Side-chain replacements in a nanobody directed at a Mesorhizobium DUF982 protein

The target is a DUF982 domain-containing protein from Mesorhizobium, taken here as this sequence: MDKLQFTVPVRIKADPTAHVSEIYDVDDALTFLQNWETGRLGPVYQTAMSSCFAAKVNEVTAEQARNDFLNFAQVAGILAKDDAPSTVPEGENGLKPVPK

The starting binder is a nanobody, numbered sequentially and not by an antibody scheme: QVQLVESGGGLVQAGGSLRLSCAASGFELSILLMHWYRQAPGKEREWVAAILIPLGLTHYADSVKGRFTISRDNAKNTVYLQMNSLKPEDTAVYYCNVEEYPGPSRLEDYWGQGTQVTVSA

Here is the predicted structure of the unmutated complex.
């Protein structure tokens, strides 16, 4: 597996009418973050950018960058959530891709 | 036309300093990352330093931490590498590498022609 590839893509839905997008690696995440204009000064956005950069330069793992990007997506309200409520009570089930 | 021009290389005694420049022109998309690499004769190309242009964050290879500083001048689309306390093992051709956003979200790689740095004992 590519050192920058995520083991599990992050699924993004930028607004309720958008198609779900999948972010497969650190480069996809950086591209998304570079194009993100709202809240760029927020600490969660800056942490995601910093972690993705650190992954690019082999300072942290792609999975650490994924975790920080995931947190950004959750705080920004763009994480795709269609199947999460049925599995939320205890963490045996993570978030899953769901057809729109 | 996209162009990267490195300059500032030369011959210097050990313990001396040089400042390299990488001037970028012709980019239609935002520059995301600028890297410095170096390659000594008979060796593989080695990563030296990088800067994340939007936030100004920098990172360095362990072999150059504390001696080299990368900086930028966005008005000139230029990145600098200040090299202090130079050692003979820093002798190499130094290359600038730029990653730019393409429209389909994949980064494009661009390389300069390199500038020679020679550090005499």
């Amino acid at each position: 597996m590519d050192k920058l590839q995520f083991t599990v893509p992050v699924r993004i839905k930028a607004d309720p009418t958008a198609h779900v997008s999948e972010i497969y690696d650190v480069d996809d995440a950086l591209t998304f973050l570079q194009n993100w204009e709202t809240g760029r000064l927020g600490p969660v956005y800056q942490t995601a950018m910093s972690s993705c950069f650190a992954a690019k330069v082999n300072e942290v793992t792609a999975e650490q960058a994924r975790n920080d990007f995931l947190n950004f997506a959750q705080v920004a309200g763009i994480l795709a959530k269609d199947d999460a409520p049925s599995t939320v009570p205890e963490g045996e089930n993570g978030l899953k891709p769901v057809p729109k | 036309q996209v162009q990267l021009v490195e300059s500032g290389g030369g011959l210097v005694q050990a313990g001396g300093s040089l400042r390299l420049s990488c001037a970028a022109s012709g980019f239609e998309l935002s520059i995301l990352l600028m890297h410095w690499y170096r390659q000594a004769p008979g060796k593989e190309r080695e990563w030296v330093a990088a800067i994340l242009i939007p936030l100004g964050l920098t990172h360095y290879a362990d072999s150059v931490k504390g001696r080299f500083t990368i900086s930028r001048d966005n008005a000139k689309n230029t990145v600098y590498l200040q090299m202090n306390s130079l050692k003979p093992e820093d002798t190499a051709v130094y290359y600038c590498n730029v990653e730019e956003y393409p429209g389909p979200s994949r980064l494009e790689d661009y390389w300069g022609q390199g500038t020679q740095v020679t550090v005499s004992a």

Every structure and effect described here comes from a computational prediction of the interface, not from measurement.

The first design carries Ser30Asp, in CDR1 of the binder, and is predicted to impair binding. Ser30 only grazes target Gln34, and with aspartate in its place the nanobody cannot be positioned reliably. A charge at the rim of an interface can be costly if it sheds water without finding a partner, although so light an original contact leaves the cause uncertain. The starting sequence remains the working design.

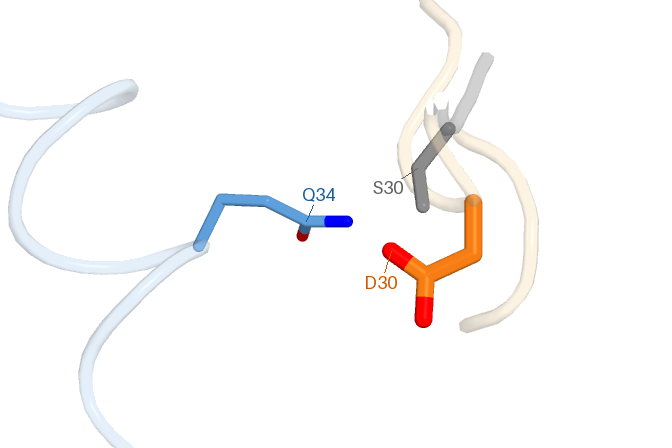
Ser30Asp beside target Gln34, with the variant laid onto the earlier pose and the old side chain in gray, the new one in orange and the target in blue. Throughout, dashed lines are the polar contacts of just the one model drawn; a bond that most other predictions lack is treated as absent in the text.

With Leu57Arg in CDR2, the nanobody is expected to be a much weaker binder. Leu57 lies against target Ser50 and Phe53, whereas the arginine design has no dependable arrangement on the target. A long, charged side chain is probably a poor substitute for a compact hydrocarbon beside the Phe53 ring.

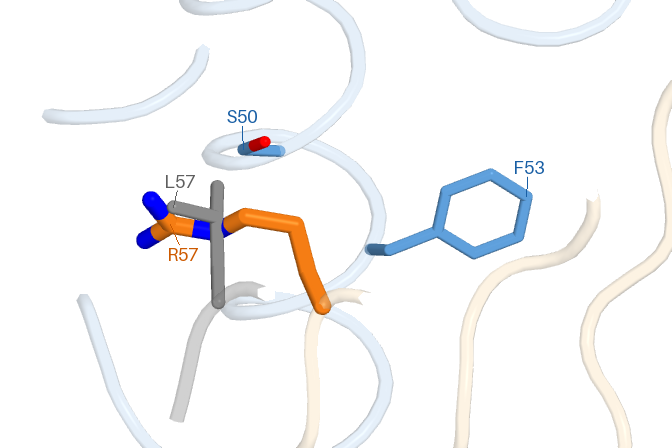
Leu57Arg with target Ser50 and Phe53.

The CDR3 replacement Arg106Tyr is predicted to be harmful. Arg106 has no consistent partner on the target, while tyrosine rests against target Asp27. Elsewhere, binder Tyr101 gains a hydrogen bond to target Lys56, and binder Pro54 loses its contact with target Met49. That loss, or the removal of a positive charge near the acidic Asp27, may outweigh the gains. Added contacts do not by themselves make a better design, and arginine stays.

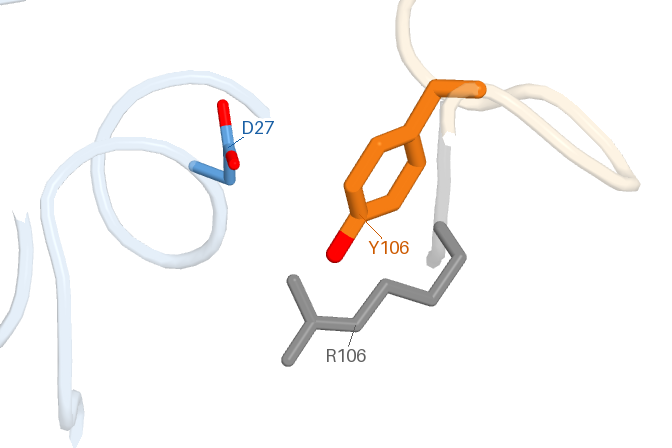
Arg106Tyr beside target Asp27, with the old binder laid onto the new pose.

When Leu55Tyr is introduced in CDR2, the modelled interface deteriorates. Leucine meets target Met49 in a pairing of two pliable, nonpolar side chains. The tyrosine design yields no trustworthy complex, which suggests that a rigid ring with a polar tip is harder to accommodate here.

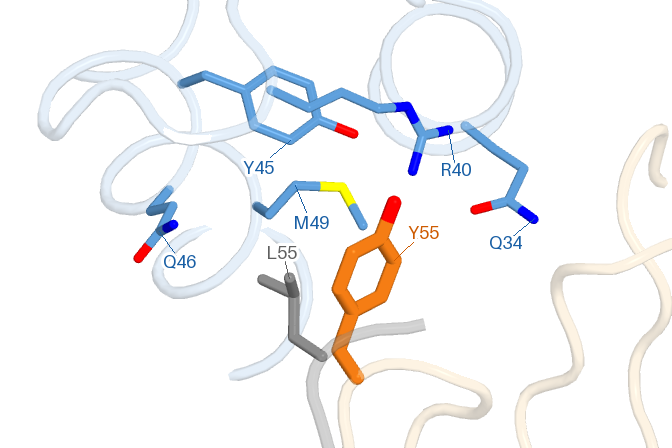
Leu55Tyr laid onto the earlier pose, with target Gln34, Arg40, Tyr45, Gln46 and Met49.

The same exchange in CDR1, Leu32Tyr, is predicted to impair binding severely. Binder Leu32 sits against target Leu30 and Gln34, about one helical turn apart. The placement of the new design is too uncertain to assign contacts to the tyrosine, but a plausible reading is that the ring needs more room than this helix surface allows.

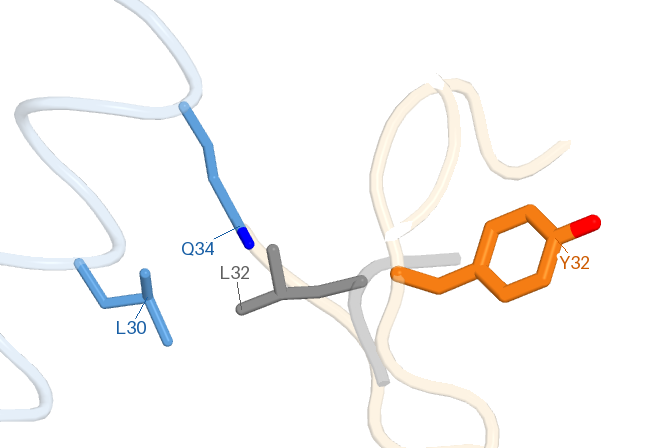
Leu32Tyr with target Leu30 and Gln34.

Leu52His, in CDR2, makes the modelled interface deteriorate sharply. Leu52 bridges target Met49 and Phe53, and with histidine the nanobody finds no well-defined position. Histidine is not much larger than leucine, so the likelier difficulty is its flat, polar ring, whose nitrogens would have little to hydrogen-bond with on this hydrophobic patch.

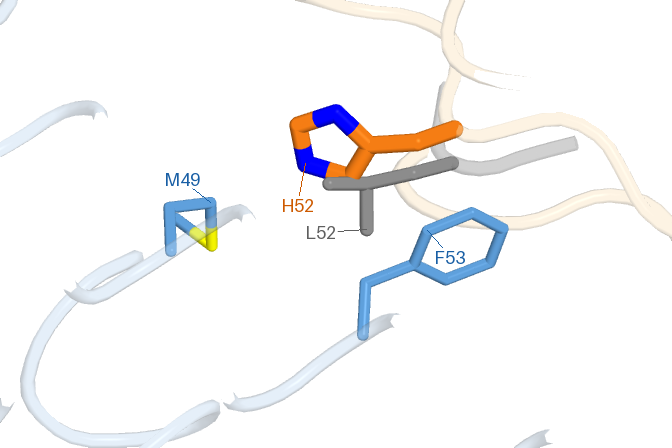
Leu52His with target Met49 and Phe53.

The design bearing Leu33Trp in CDR1 is expected to be a far weaker binder. Binder Leu33 touches target Phe53 and Lys56, whereas no reliable complex emerges with tryptophan. Both side chains are hydrophobic, so the bulk of the indole is the probable obstacle, perhaps holding the neighbouring binder residues away from the target.

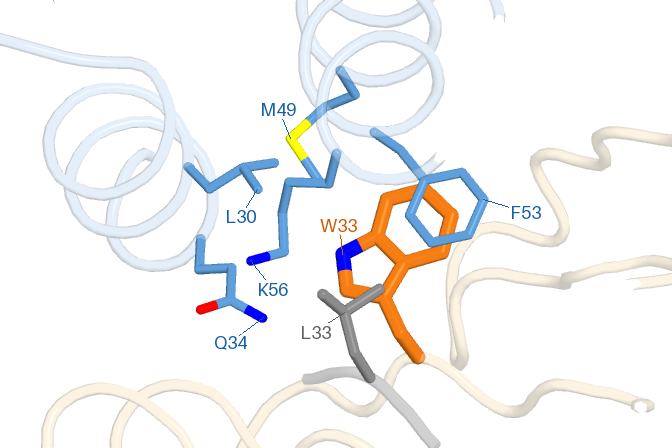
Leu33Trp among target Leu30, Gln34, Met49, Phe53 and Lys56.

At the same position, Leu33Phe is predicted to impair binding. Phenylalanine keeps the contact with target Phe53 but exchanges target Lys56 for Leu30. Binder Glu99 also ceases to lie close to the like-charged target Asp27, a relief that apparently does not compensate. The penalty is smaller than for tryptophan, consistent with a site that tolerates aromatic rings less well as they grow.

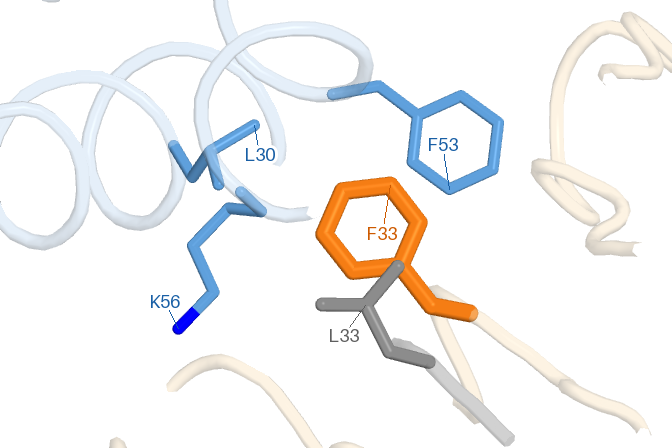
Leu33Phe with target Leu30, Phe53 and Lys56.

Leu33Ile, again in CDR1, is predicted to improve binding. Isoleucine touches the same target residues as leucine, Phe53 and Lys56, so the identity of the partners does not explain the gain. The two side chains are isomers, and branching nearer the backbone may give a closer fit or a steadier loop without the added volume of phenylalanine or tryptophan. The Leu33Ile nanobody becomes the working design.

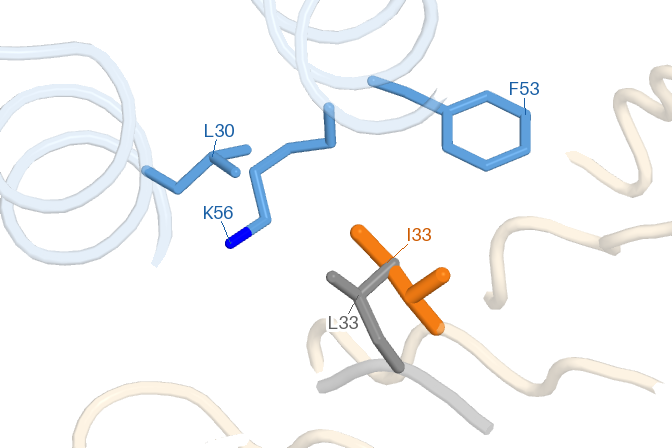
Leu33Ile with target Leu30, Phe53 and Lys56.

On this background, Ile31Leu in CDR1 is predicted to be very harmful. Ile31 makes no lasting contact with the target, and leucine merely brushes target Gln34. One pairing of like charges disappears, between binder Glu99 and target Asp27, while another appears, between binder Asp62 and target Glu59. These distant changes hint at a shift in how the nanobody sits, but they do not readily account for so large an effect.

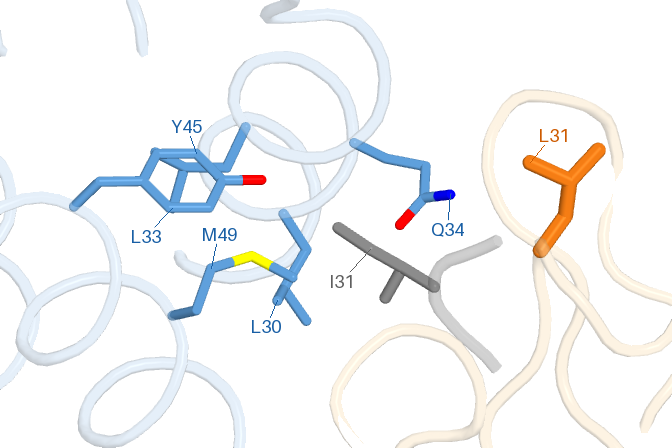
Ile31Leu with the target's Leu30, Leu33, Gln34, Tyr45 and Met49.

With Ile31Arg instead, the design is expected to be a weaker binder. Like isoleucine, arginine does not engage the target steadily. Binder Tyr101, however, loses both the hydrogen bond and the packing that it has with target Asp27 in the working design, and binder Glu99 is no longer near that aspartate. Position 31 thus seems to act indirectly, possibly by supporting the shape of the binding loops.

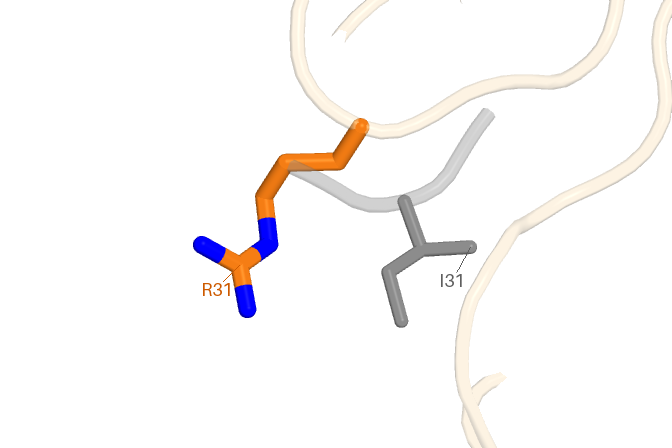
Ile31Arg with the old binder laid onto the new pose and no target residue near enough to be drawn.

In CDR2, Leu57Val makes the modelled interface improve. Leucine reaches both Ser50 and Phe53 of the target, while the shorter valine touches Phe53 alone. The serine contact therefore appears dispensable. Taken with the arginine result, this suggests that the position suits a small nonpolar group that can meet the aromatic ring with little loss of freedom. The working design now carries Leu33Ile+Leu57Val.

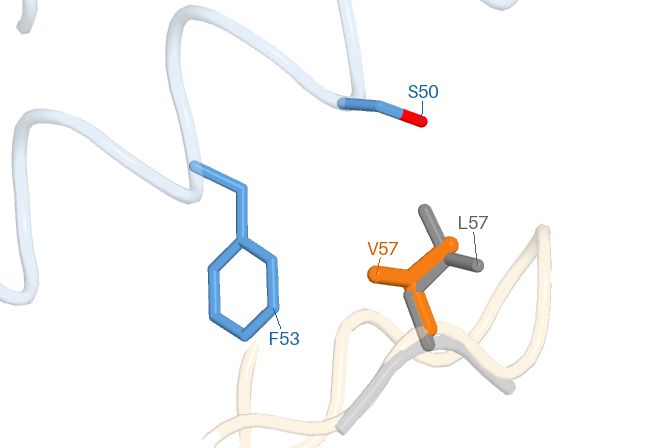
Leu57Val with target Ser50 and Phe53.

Ile31Leu is then tried in this new working design and is predicted to impair binding. Leucine again makes a glancing contact with target Gln34 where isoleucine has no stable partner, and this time binder Pro54 gains a contact with target Met49. Neither change explains the decline. It is milder than before, but its recurrence supports a structural role for Ile31, which is retained.

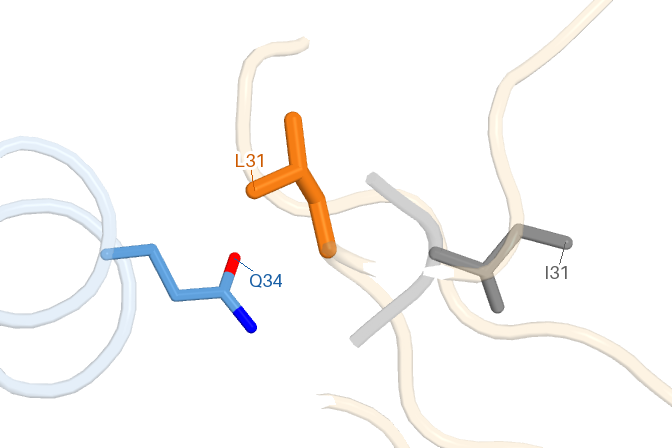
Ile31Leu beside target Gln34.

Leu107Val, in CDR3, is predicted to be harmless but brings no clear benefit. Leucine scarcely reaches target Asp27, whereas valine settles against it. A hydrocarbon has little to offer a carboxylate, which may be why the closer contact counts for so little. The working design keeps Leu107.

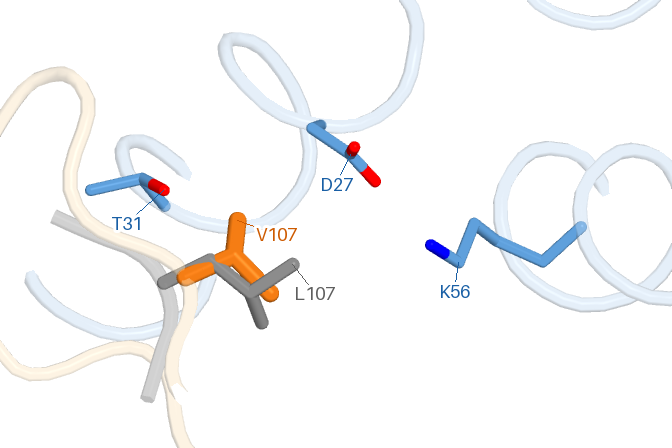
Leu107Val with target Asp27, Thr31 and Lys56.

The charge reversal Glu108Arg, also in CDR3, leaves the modelled interface essentially unchanged. Neither glutamate nor arginine has a persistent contact with the target. The side chain presumably faces solvent, where the sign of its charge matters little, and the replacement is not carried forward.

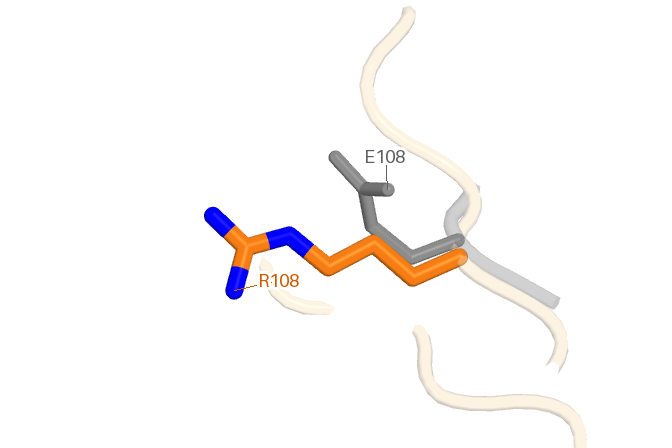
Glu108Arg, with no target residue close enough to be shown.

With Leu29Pro in CDR1, the nanobody is expected to bind about as well as the working design. Neither residue holds a contact with the target, although binder Ser30 next door gains a hydrogen bond to target Gln34. Proline restricts the backbone and may reorient its neighbour, but there is no net advantage, and Leu29 stays.

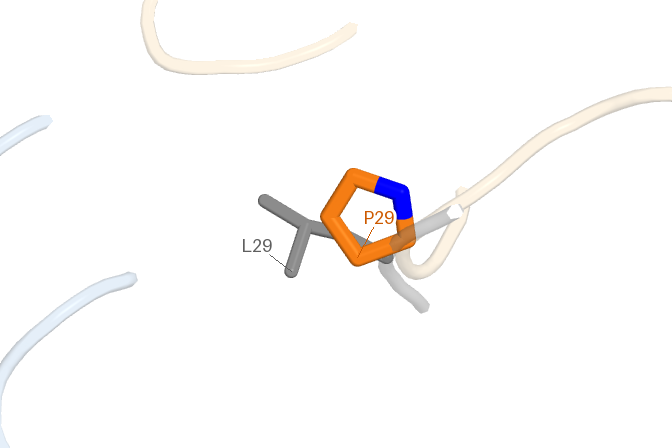
Leu29Pro, with no target residue within drawing range.

The best design overall is Leu33Ile+Leu57Val. It is expected to be a much stronger binder than the starting nanobody, although its interface is predicted with only moderate confidence.

Its sequence is: QVQLVESGGGLVQAGGSLRLSCAASGFELSILIMHWYRQAPGKEREWVAAILIPLGVTHYADSVKGRFTISRDNAKNTVYLQMNSLKPEDTAVYYCNVEEYPGPSRLEDYWGQGTQVTVSA

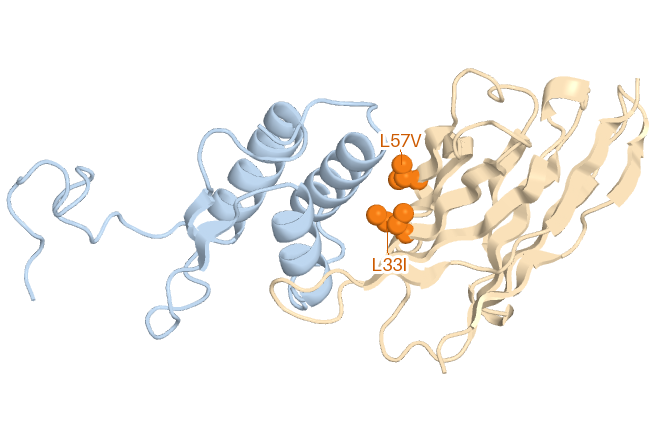
The whole final complex, with the target in pale blue, the binder in pale orange and the side chains introduced by Leu33Ile+Leu57Val as orange spheres.

The predictions favor a binder that covers the helical patch around target Met49 and Phe53 with compact, nonpolar side chains. Binder Ile33, Ala50, Leu52, Val57 and His59 gather around Phe53, while binder Leu32, Leu52 and Leu55 cover Met49. Among the residues tried, the preference is for isoleucine at binder position 33, valine at 57 and leucine at 32, 52 and 55. Isoleucine is also favored at binder position 31, despite its lack of a steady target contact.

Around this core, binder Glu99 forms a salt bridge with target Lys56, and binder Tyr101 hydrogen-bonds to target Asp27 while lying across target Leu30, Thr31 and Gln34. Binder Trp47 and His59 meet the target's own Val57. None of these binder residues is varied here, so the case for keeping them rests on their modelled contacts alone. The backbone of binder Ser30 adds a hydrogen bond to target Gln34.

In the binder, the predictions argue against aromatic rings at positions 32, 33 and 55, and against histidine at 52, arginine at 57, aspartate at 30, tyrosine at 106 and leucine or arginine at 31. They are indifferent to the replacements tried at 29, 107 and 108. What they favor is fine adjustment of aliphatic shape beside target Phe53, without added bulk or charge.